The target was a protein-tyrosine-phosphatase from Amniota.

Target sequence: MLPQSVPTTPDIENAELTPILPFLFLGNEQDAQDLDTMQRLNIGYVINVTTHLPLYHYEKGLFNYKRLPATDSNKQNLRQYFEEAFEFIEEAHQCGKGLLIHCQAGVSRSATIVIAYLMKHTRMTMTDAYKFVKGKRPIISPNLNFMGQLLESSECNKYFYLNDSNQH

Starting antibody Fv, with heavy chain (HC) and light chain (LC) each numbered sequentially: VH: EVHLLESGGNLVQPGGSLRLSCAASGFTFSDYDMSWVRQAPGKGLEWVSGVNSKRGRTDYADAVKGRFTITRDNSKNTLYLQMNSLRAEDTAIYYCAKAEFSVITGLFGSWGQGTLVTVSS VL: DIQMTQSPSSLSASVGDRVTITCQASQDISTFLAWYQQKPGKAPELRIYDASLRATGVPSRFSGSGSGTDFTFTISSLQPEDIATYYCQQYVRKPWTFGPGTKVDIK

Folding the sequences together gives this model.
Amino acid sequence: MLPQSVPTTPDIENAELTPILPFLFLGNEQDAQDLDTMQRLNIGYVINVTTHLPLYHYEKGLFNYKRLPATDSNKQNLRQYFEEAFEFIEEAHQCGKGLLIHCQAGVSRSATIVIAYLMKHTRMTMTDAYKFVKGKRPIISPNLNFMGQLLESSECNKYFYLNDSNQH
Amino acid sequence: EVHLLESGGNLVQPGGSLRLSCAASGFTFSDYDMSWVRQAPGKGLEWVSGVNSKRGRTDYADAVKGRFTITRDNSKNTLYLQMNSLRAEDTAIYYCAKAEFSVITGLFGSWGQGTLVTVSS
Amino acid sequence: DIQMTQSPSSLSASVGDRVTITCQASQDISTFLAWYQQKPGKAPELRIYDASLRATGVPSRFSGSGSGTDFTFTISSLQPEDIATYYCQQYVRKPWTFGPGTKVDIK
Repeated sequence: MLPQSVPTTPDIENAELTPILPFLFLGNEQDAQDLDTMQRLNIGYVINVTTHLPLYHYEKGLFNYKRLPATDSNKQNLRQYFEEAFEFIEEAHQCGKGLLIHCQAGVSRSATIVIAYLMKHTRMTMTDAYKFVKGKRPIISPNLNFMGQLLESSECNKYFYLNDSNQH
Repeated sequence: EVHLLESGGNLVQPGGSLRLSCAASGFTFSDYDMSWVRQAPGKGLEWVSGVNSKRGRTDYADAVKGRFTITRDNSKNTLYLQMNSLRAEDTAIYYCAKAEFSVITGLFGSWGQGTLVTVSS
Repeated sequence: DIQMTQSPSSLSASVGDRVTITCQASQDISTFLAWYQQKPGKAPELRIYDASLRATGVPSRFSGSGSGTDFTFTISSLQPEDIATYYCQQYVRKPWTFGPGTKVDIK
């Protein structure tokens, strides 16, 4: 029980595409360009959480795209995107297709939305959802503003879940 | 709490038909994927069929495709399995299974007690 | 299809013993593996999911580990109520497939 192959220093550029759930993948801009891998994993949906990176394979008609314009900044509001992101992710799941969510590095913006999704749909606490994603993709590090937005969503946890399951 | 109750298991001849039901309570039925899993006497577990929560997509194990039909009635909180052209190898206890999480198909968090189907001449 | 195998097929152990069951998948399934306990005459019950996470209410003596193709289920101190058959199951790709089971008895 001793060999450990993971580097001690995060290698953000060489991070591999991360399966968070059987259909839900978290990645970087290179993963969004890797057509062969996306097809092998049955990805049919892509969320791009950037203002400026291309929808890399848009013209091929192989993927349904959603852009959530965002920067990795202390002033960016990601919470405004949660509901529409969750609906798009659920659409992929219900159609039997995989979904790639990415930003530039797959460290902050897209990771934040994945953590929020798990909080809503598996009822994990923010801490448990963060640990779950961090355990699978060790390089994630949402900025403090995004962590604050996750905390705000957690404190509305009852409302968040009750509105989804019990309708209002 | 979650409660799943199967019914409709019976003795039938090869080539016959049978319809299983699973009455569900204790959770929002329409939010969860549902499956049938079977277990032949003295044998292991075999997934038979599933239906997703929102769009009603269905899937089947190869051994039952074309013979079995899974349906759900969300207004009655009931899952069904119509089994046609039954064969001896379909003899098993049939379990109704609920997904543990609404977004993870194939992870069976709750199970009914099962209903026995015997196909014998 | 993803084939699941288990070892051993059966075992007997004394109360208090550490029990280990292994499971192998024919393809990489990441961590998307569950362990079920089926007591005699009863329905299966989920014990472990995502390879290592205990389902709600599962005693801490139950644990799981592994990723990729090789997985381990451990009962740290076997109790009389743990007499059951244990199944692994992958949930990454349809058809959802189970291992053949490991029957655990008390000596």

All structures and binding outcomes described here were computed rather than measured.

## Candidate 1

HC F101A shortened a CDR-H3 residue whose ring rested against target T122. Predicted binding weakened relative to the baseline, which was the starting design. The alanine only grazed target H121, suggesting that a methyl group was too short to replace the ring's packing.

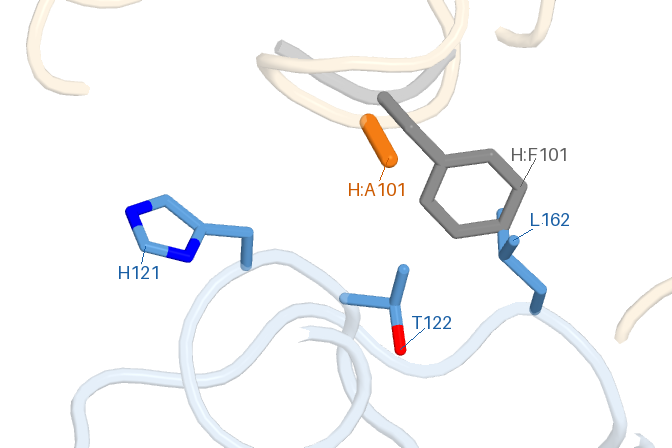
HC F101A near target H121, T122 and L162, with the old side chain gray, the new one orange and target residues blue. Each close-up shows one of several predicted models, with close polar atoms joined by dashes; only those that persist from model to model count as bonds in the text.

## Candidate 2

HC F101L + HC S102R + LC F32I altered the contact with target T122, a serine brushing target H93 and H121, and a ring lying across target P19, I20, L21 and P22. The combination was predicted to strongly disfavor complex formation. No reliable pose emerged. Losing two aromatic surfaces could have mattered, as could crowding by arginine, but their effects were inseparable.

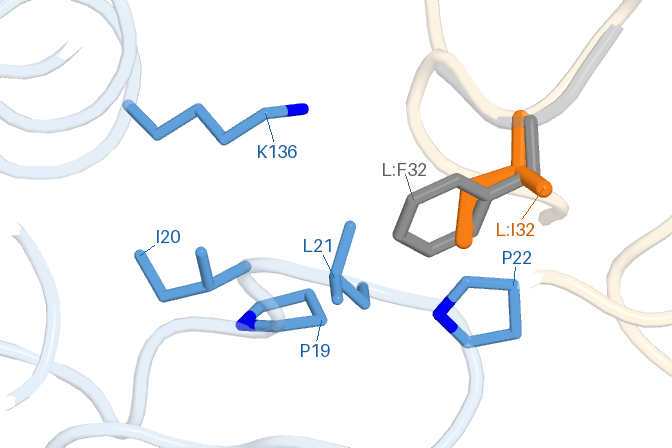
LC F32I, overlaid on the earlier design's pose, beside target P19–P22 and K136.

## Candidate 3

HC Y32N + LC V92A replaced a CDR-H1 tyrosine with no consistent target contact and a CDR-L3 valine at the edge of target P22. Computational assessment placed the candidate above the baseline, and both mutations were carried forward. The asparagine remained out of contact and the alanine still skimmed P22, so the contacts did not explain the gain.

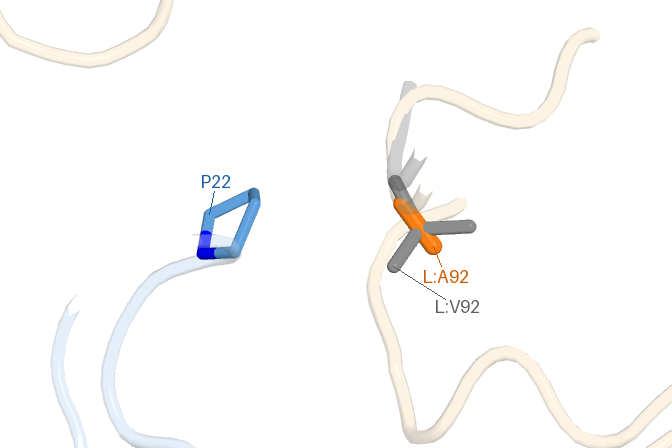
LC V92A beside target P22.

## Candidate 4

HC S53N + LC D50Y changed two polar contacts. HC S53 hydrogen-bonded to target Q94, while LC D50, in CDR-L2, packed against target F132 and formed a salt bridge with target K136. Predicted binding fell far below the baseline, and the complex could not be modelled with confidence. Tyrosine lacks the charge needed for that bridge, a plausible cause, although asparagine may also have disturbed the Q94 contact.

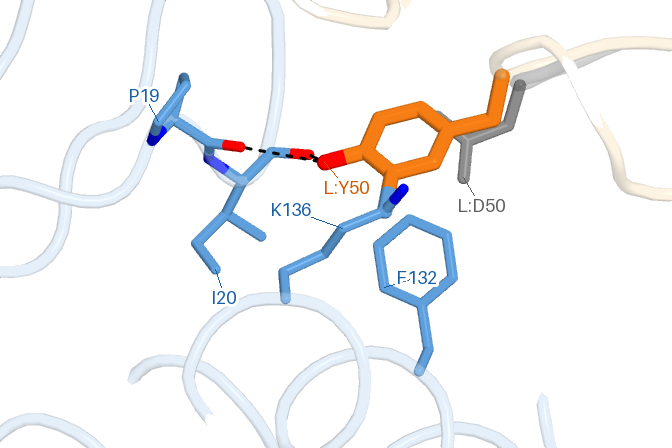
LC D50Y with target P19, I20, F132 and K136.

## Candidate 5

HC G26D + HC S102N + LC D50H replaced a glycine with no regular target contact, a serine whose backbone hydrogen-bonded to target H93 in this baseline, and the partner of target K136. These mutations likely disfavored complex formation heavily. The binding arrangement was again uncertain. Histidine offers no negative charge to lysine, so the missing bridge was a suspect shared with the previous candidate.

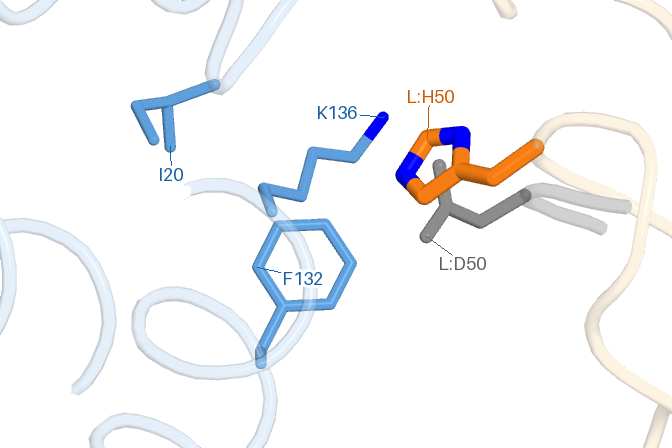
LC D50H with target I20, F132 and K136.

## Candidate 6

HC F101Y + HC I104L + LC S30Y changed residues that packed on target T122, packed on target L21 and lightly touched target P19, respectively. The prediction placed this candidate below the baseline.

HC Y101 kept the T122 contact, HC L104 lay against target P22 instead of L21, and LC Y30 packed on P19. HC V103 also reached target F23. Perhaps the differently branched leucine fitted less well, but the contacts gave no clear cause. Added packing alone did not ensure a better prediction.

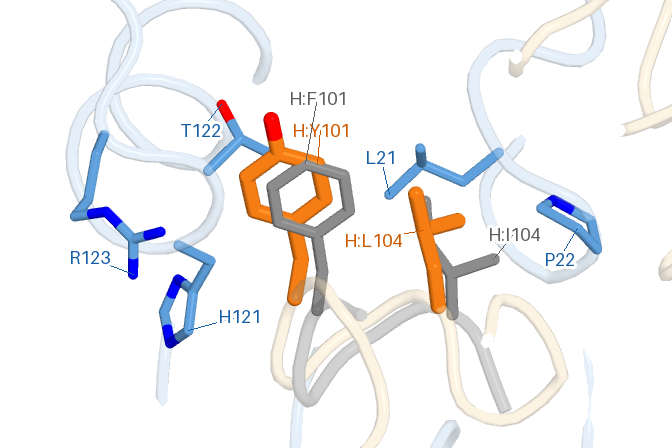
HC F101Y + HC I104L among target L21, P22, H121, T122 and R123.

## Candidate 7

HC G26E + HC F101L + LC Y91F altered the noncontacting glycine and the rings resting on target T122 and P22. Modelled binding was much weaker than the baseline's. Both packing contacts survived and the glutamate made no steady contact, but HC T105 lost its hydrogen bond to target H93. A subtle rearrangement of CDR-H3 may have been responsible, showing how mutations can affect contacts made by unchanged residues.

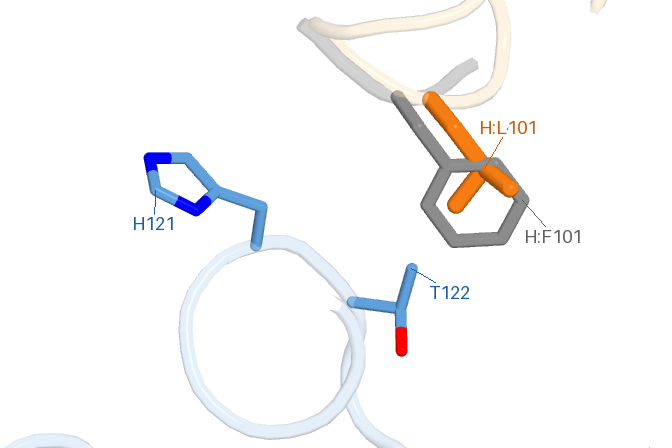
HC F101L beside target H121 and T122.

## Candidate 8

HC A99P + HC T105D + LC R54L changed the CDR-H3 threonine that hydrogen-bonded to target H93, along with two residues lacking stable target contacts. Together they likely favored complex formation, and all three entered the baseline.

HC D105 kept the hydrogen bond and also packed against H93, while HC V103 lost its packing on target L21 and Y117. The other two positions stayed out of contact. A carboxylate is a good acceptor for a histidine NH, and proline may have stiffened the loop, but no mutation could be credited individually.

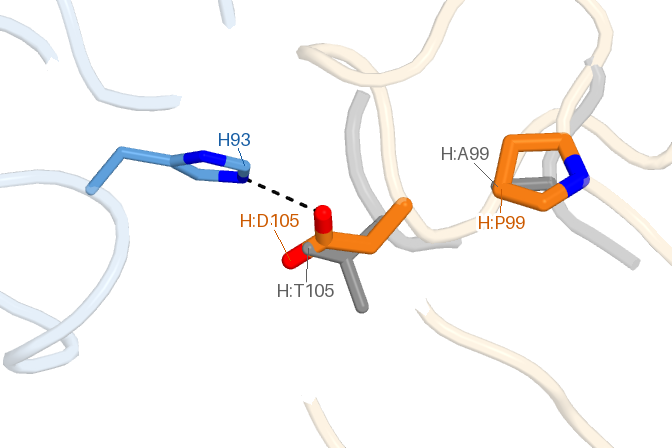
HC T105D + HC A99P with target H93.

## Candidate 9

HC R55T + HC F101S shortened a CDR-H2 arginine lying along target Q94 and C95 and removed the ring on target T122. The calculation put the pair far below the baseline.

The antibody shifted, leaving the threonine without a lasting contact and the serine just reaching target L144 and M147. HC N52, S53 and K54 each lost a hydrogen bond to Q94. The two large side chains had probably helped hold the heavy chain in position.

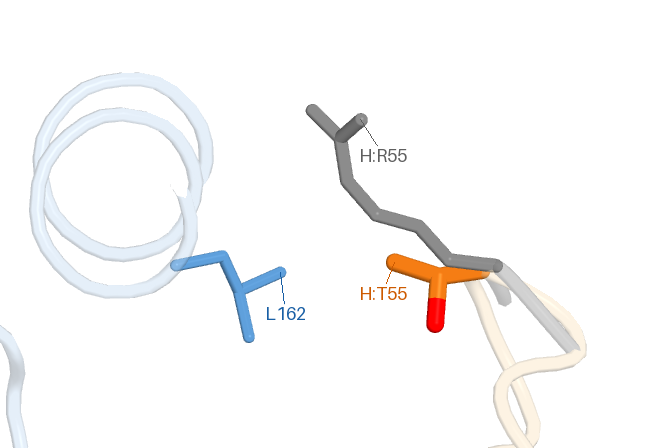
HC R55T and target L162, with the earlier binder overlaid on this candidate's pose.

## Candidate 10

HC S53R + HC S102A + HC V103N replaced a hydrogen-bond partner of target Q94, a serine grazing target H93, and a valine packed on target H121. Predicted binding weakened sharply relative to the baseline.

In a shifted pose, HC R53 formed a salt bridge with target E90, HC N103 hydrogen-bonded to target E90 and Y117, and HC A102 brushed H121. HC R57 gained a bond to the Q94 backbone, but HC N52 and K54 each lost a bond to Q94, and HC R55 left target C95. The new polar contacts apparently could not repay the cost of shedding water and disrupting the original fit.

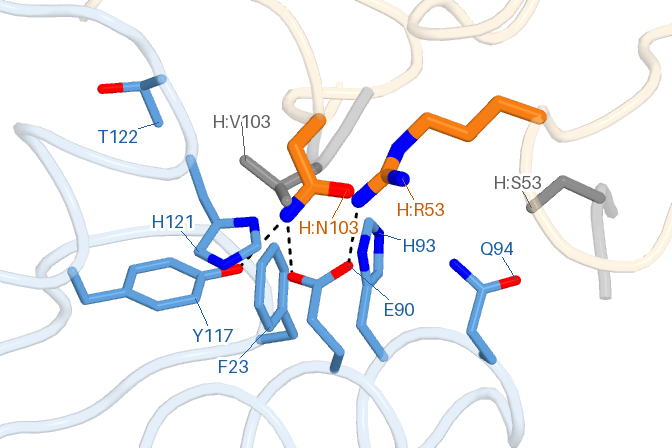
HC V103N + HC S53R among target F23, E90, H93, Q94, Y117, H121 and T122.

## Candidate 11

HC D33S replaced a CDR-H1 aspartate that made only marginal contact with target H93 and Q94. It likely favored complex formation and joined the baseline. The serine had no persistent target contact, but HC V103 regained its packing on target L21. Removing a charge with no strong partner may have eased burial of this surface or let CDR-H3 settle.

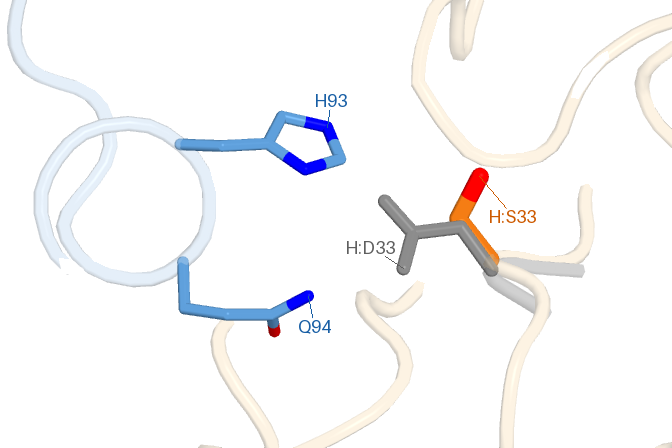
HC D33S near target H93 and Q94.

## Candidate 12

HC R57K + LC S30T + LC D50K changed an arginine packed on target C95, a serine skimming target P19, and the aspartate paired with target K136. The prediction ranked the candidate far beneath the baseline and yielded no dependable pose. Two mutations were conservative, making the charge reversal opposite K136 the likeliest cause.

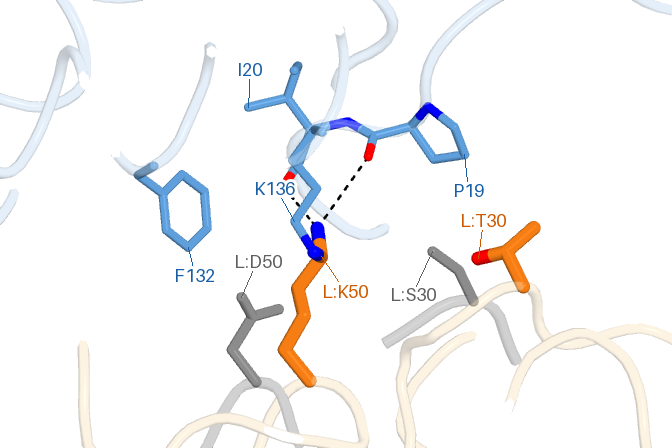
LC D50K + LC S30T with target P19, I20, F132 and K136.

## Candidate 13

LC F32W + LC D50R enlarged the ring covering target P19–P22 and replaced the aspartate contacting target F132 and K136. Computed binding was greatly weakened relative to the baseline. Tryptophan covered the same stretch and arginine still packed on F132, but its positive charge now sat near K136. Repulsion in place of a salt bridge probably drove the decline, though a cost from tryptophan could not be excluded.

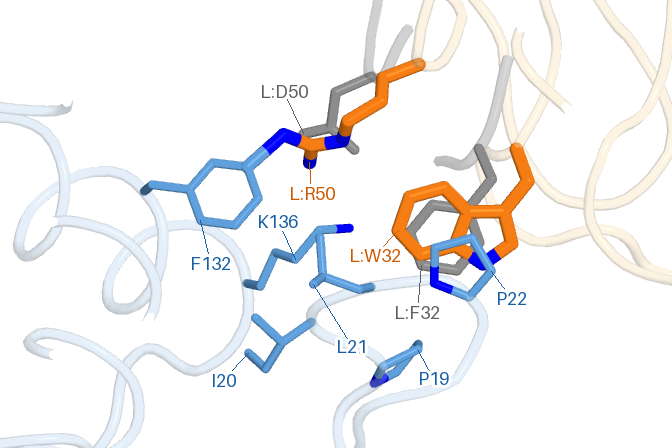
LC F32W + LC D50R against target P19–P22, F132 and K136.

## Candidate 14

HC S102T added a methyl group to the serine at the margin of target H93. It likely left complex formation essentially unaffected, and the baseline was retained. Threonine only brushed target H93 and H121, apparently fitting without adding useful packing.

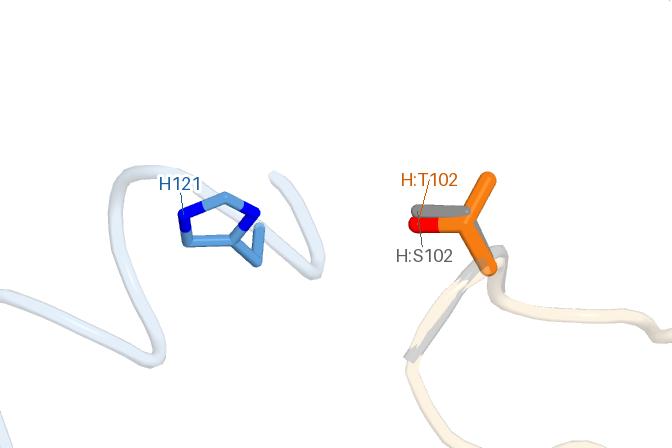
HC S102T beside target H121.

## What the predictions favored

The best design was candidate 11, carrying HC Y32N + HC D33S + HC A99P + HC T105D + LC R54L + LC V92A. Its interface was modelled with confidence, and its predicted binding was far better than the starting design's.

Final sequence: VH: EVHLLESGGNLVQPGGSLRLSCAASGFTFSDNSMSWVRQAPGKGLEWVSGVNSKRGRTDYADAVKGRFTITRDNSKNTLYLQMNSLRAEDTAIYYCAKPEFSVIDGLFGSWGQGTLVTVSS VL: DIQMTQSPSSLSASVGDRVTITCQASQDISTFLAWYQQKPGKAPELRIYDASLLATGVPSRFSGSGSGTDFTFTISSLQPEDIATYYCQQYARKPWTFGPGTKVDIK

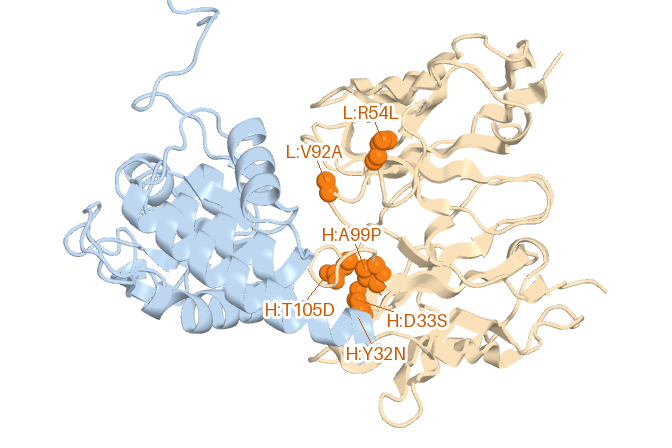
The final complex, with the target pale blue, the binder pale orange and side chains differing from the start shown as orange spheres.

The predictions favored a negative charge at LC 50 facing target K136, which also hydrogen-bonded to LC T31, with LC L53 covering target F132. Every candidate lacking that aspartate fared far worse, although each carried other mutations. The target's P19–P22 stretch suited nonpolar partners: the rings of LC F32 and Y91, and the branched HC V103 and I104. Phenylalanine remained the preferred residue at HC 101, against target T122.

Around target H93–C95, the favored arrangement paired HC D105 with H93, kept the hydrogen bonds from HC N52, S53 and K54 to Q94, and laid the long HC R55 and R57 side chains against Q94 and C95. Small, neutral serine was preferred to aspartate at HC 33. The predictions argued against placing positive charge beside K136, shrinking HC 101, or trading the Q94 network and hydrophobic packing for new polar contacts at target E90.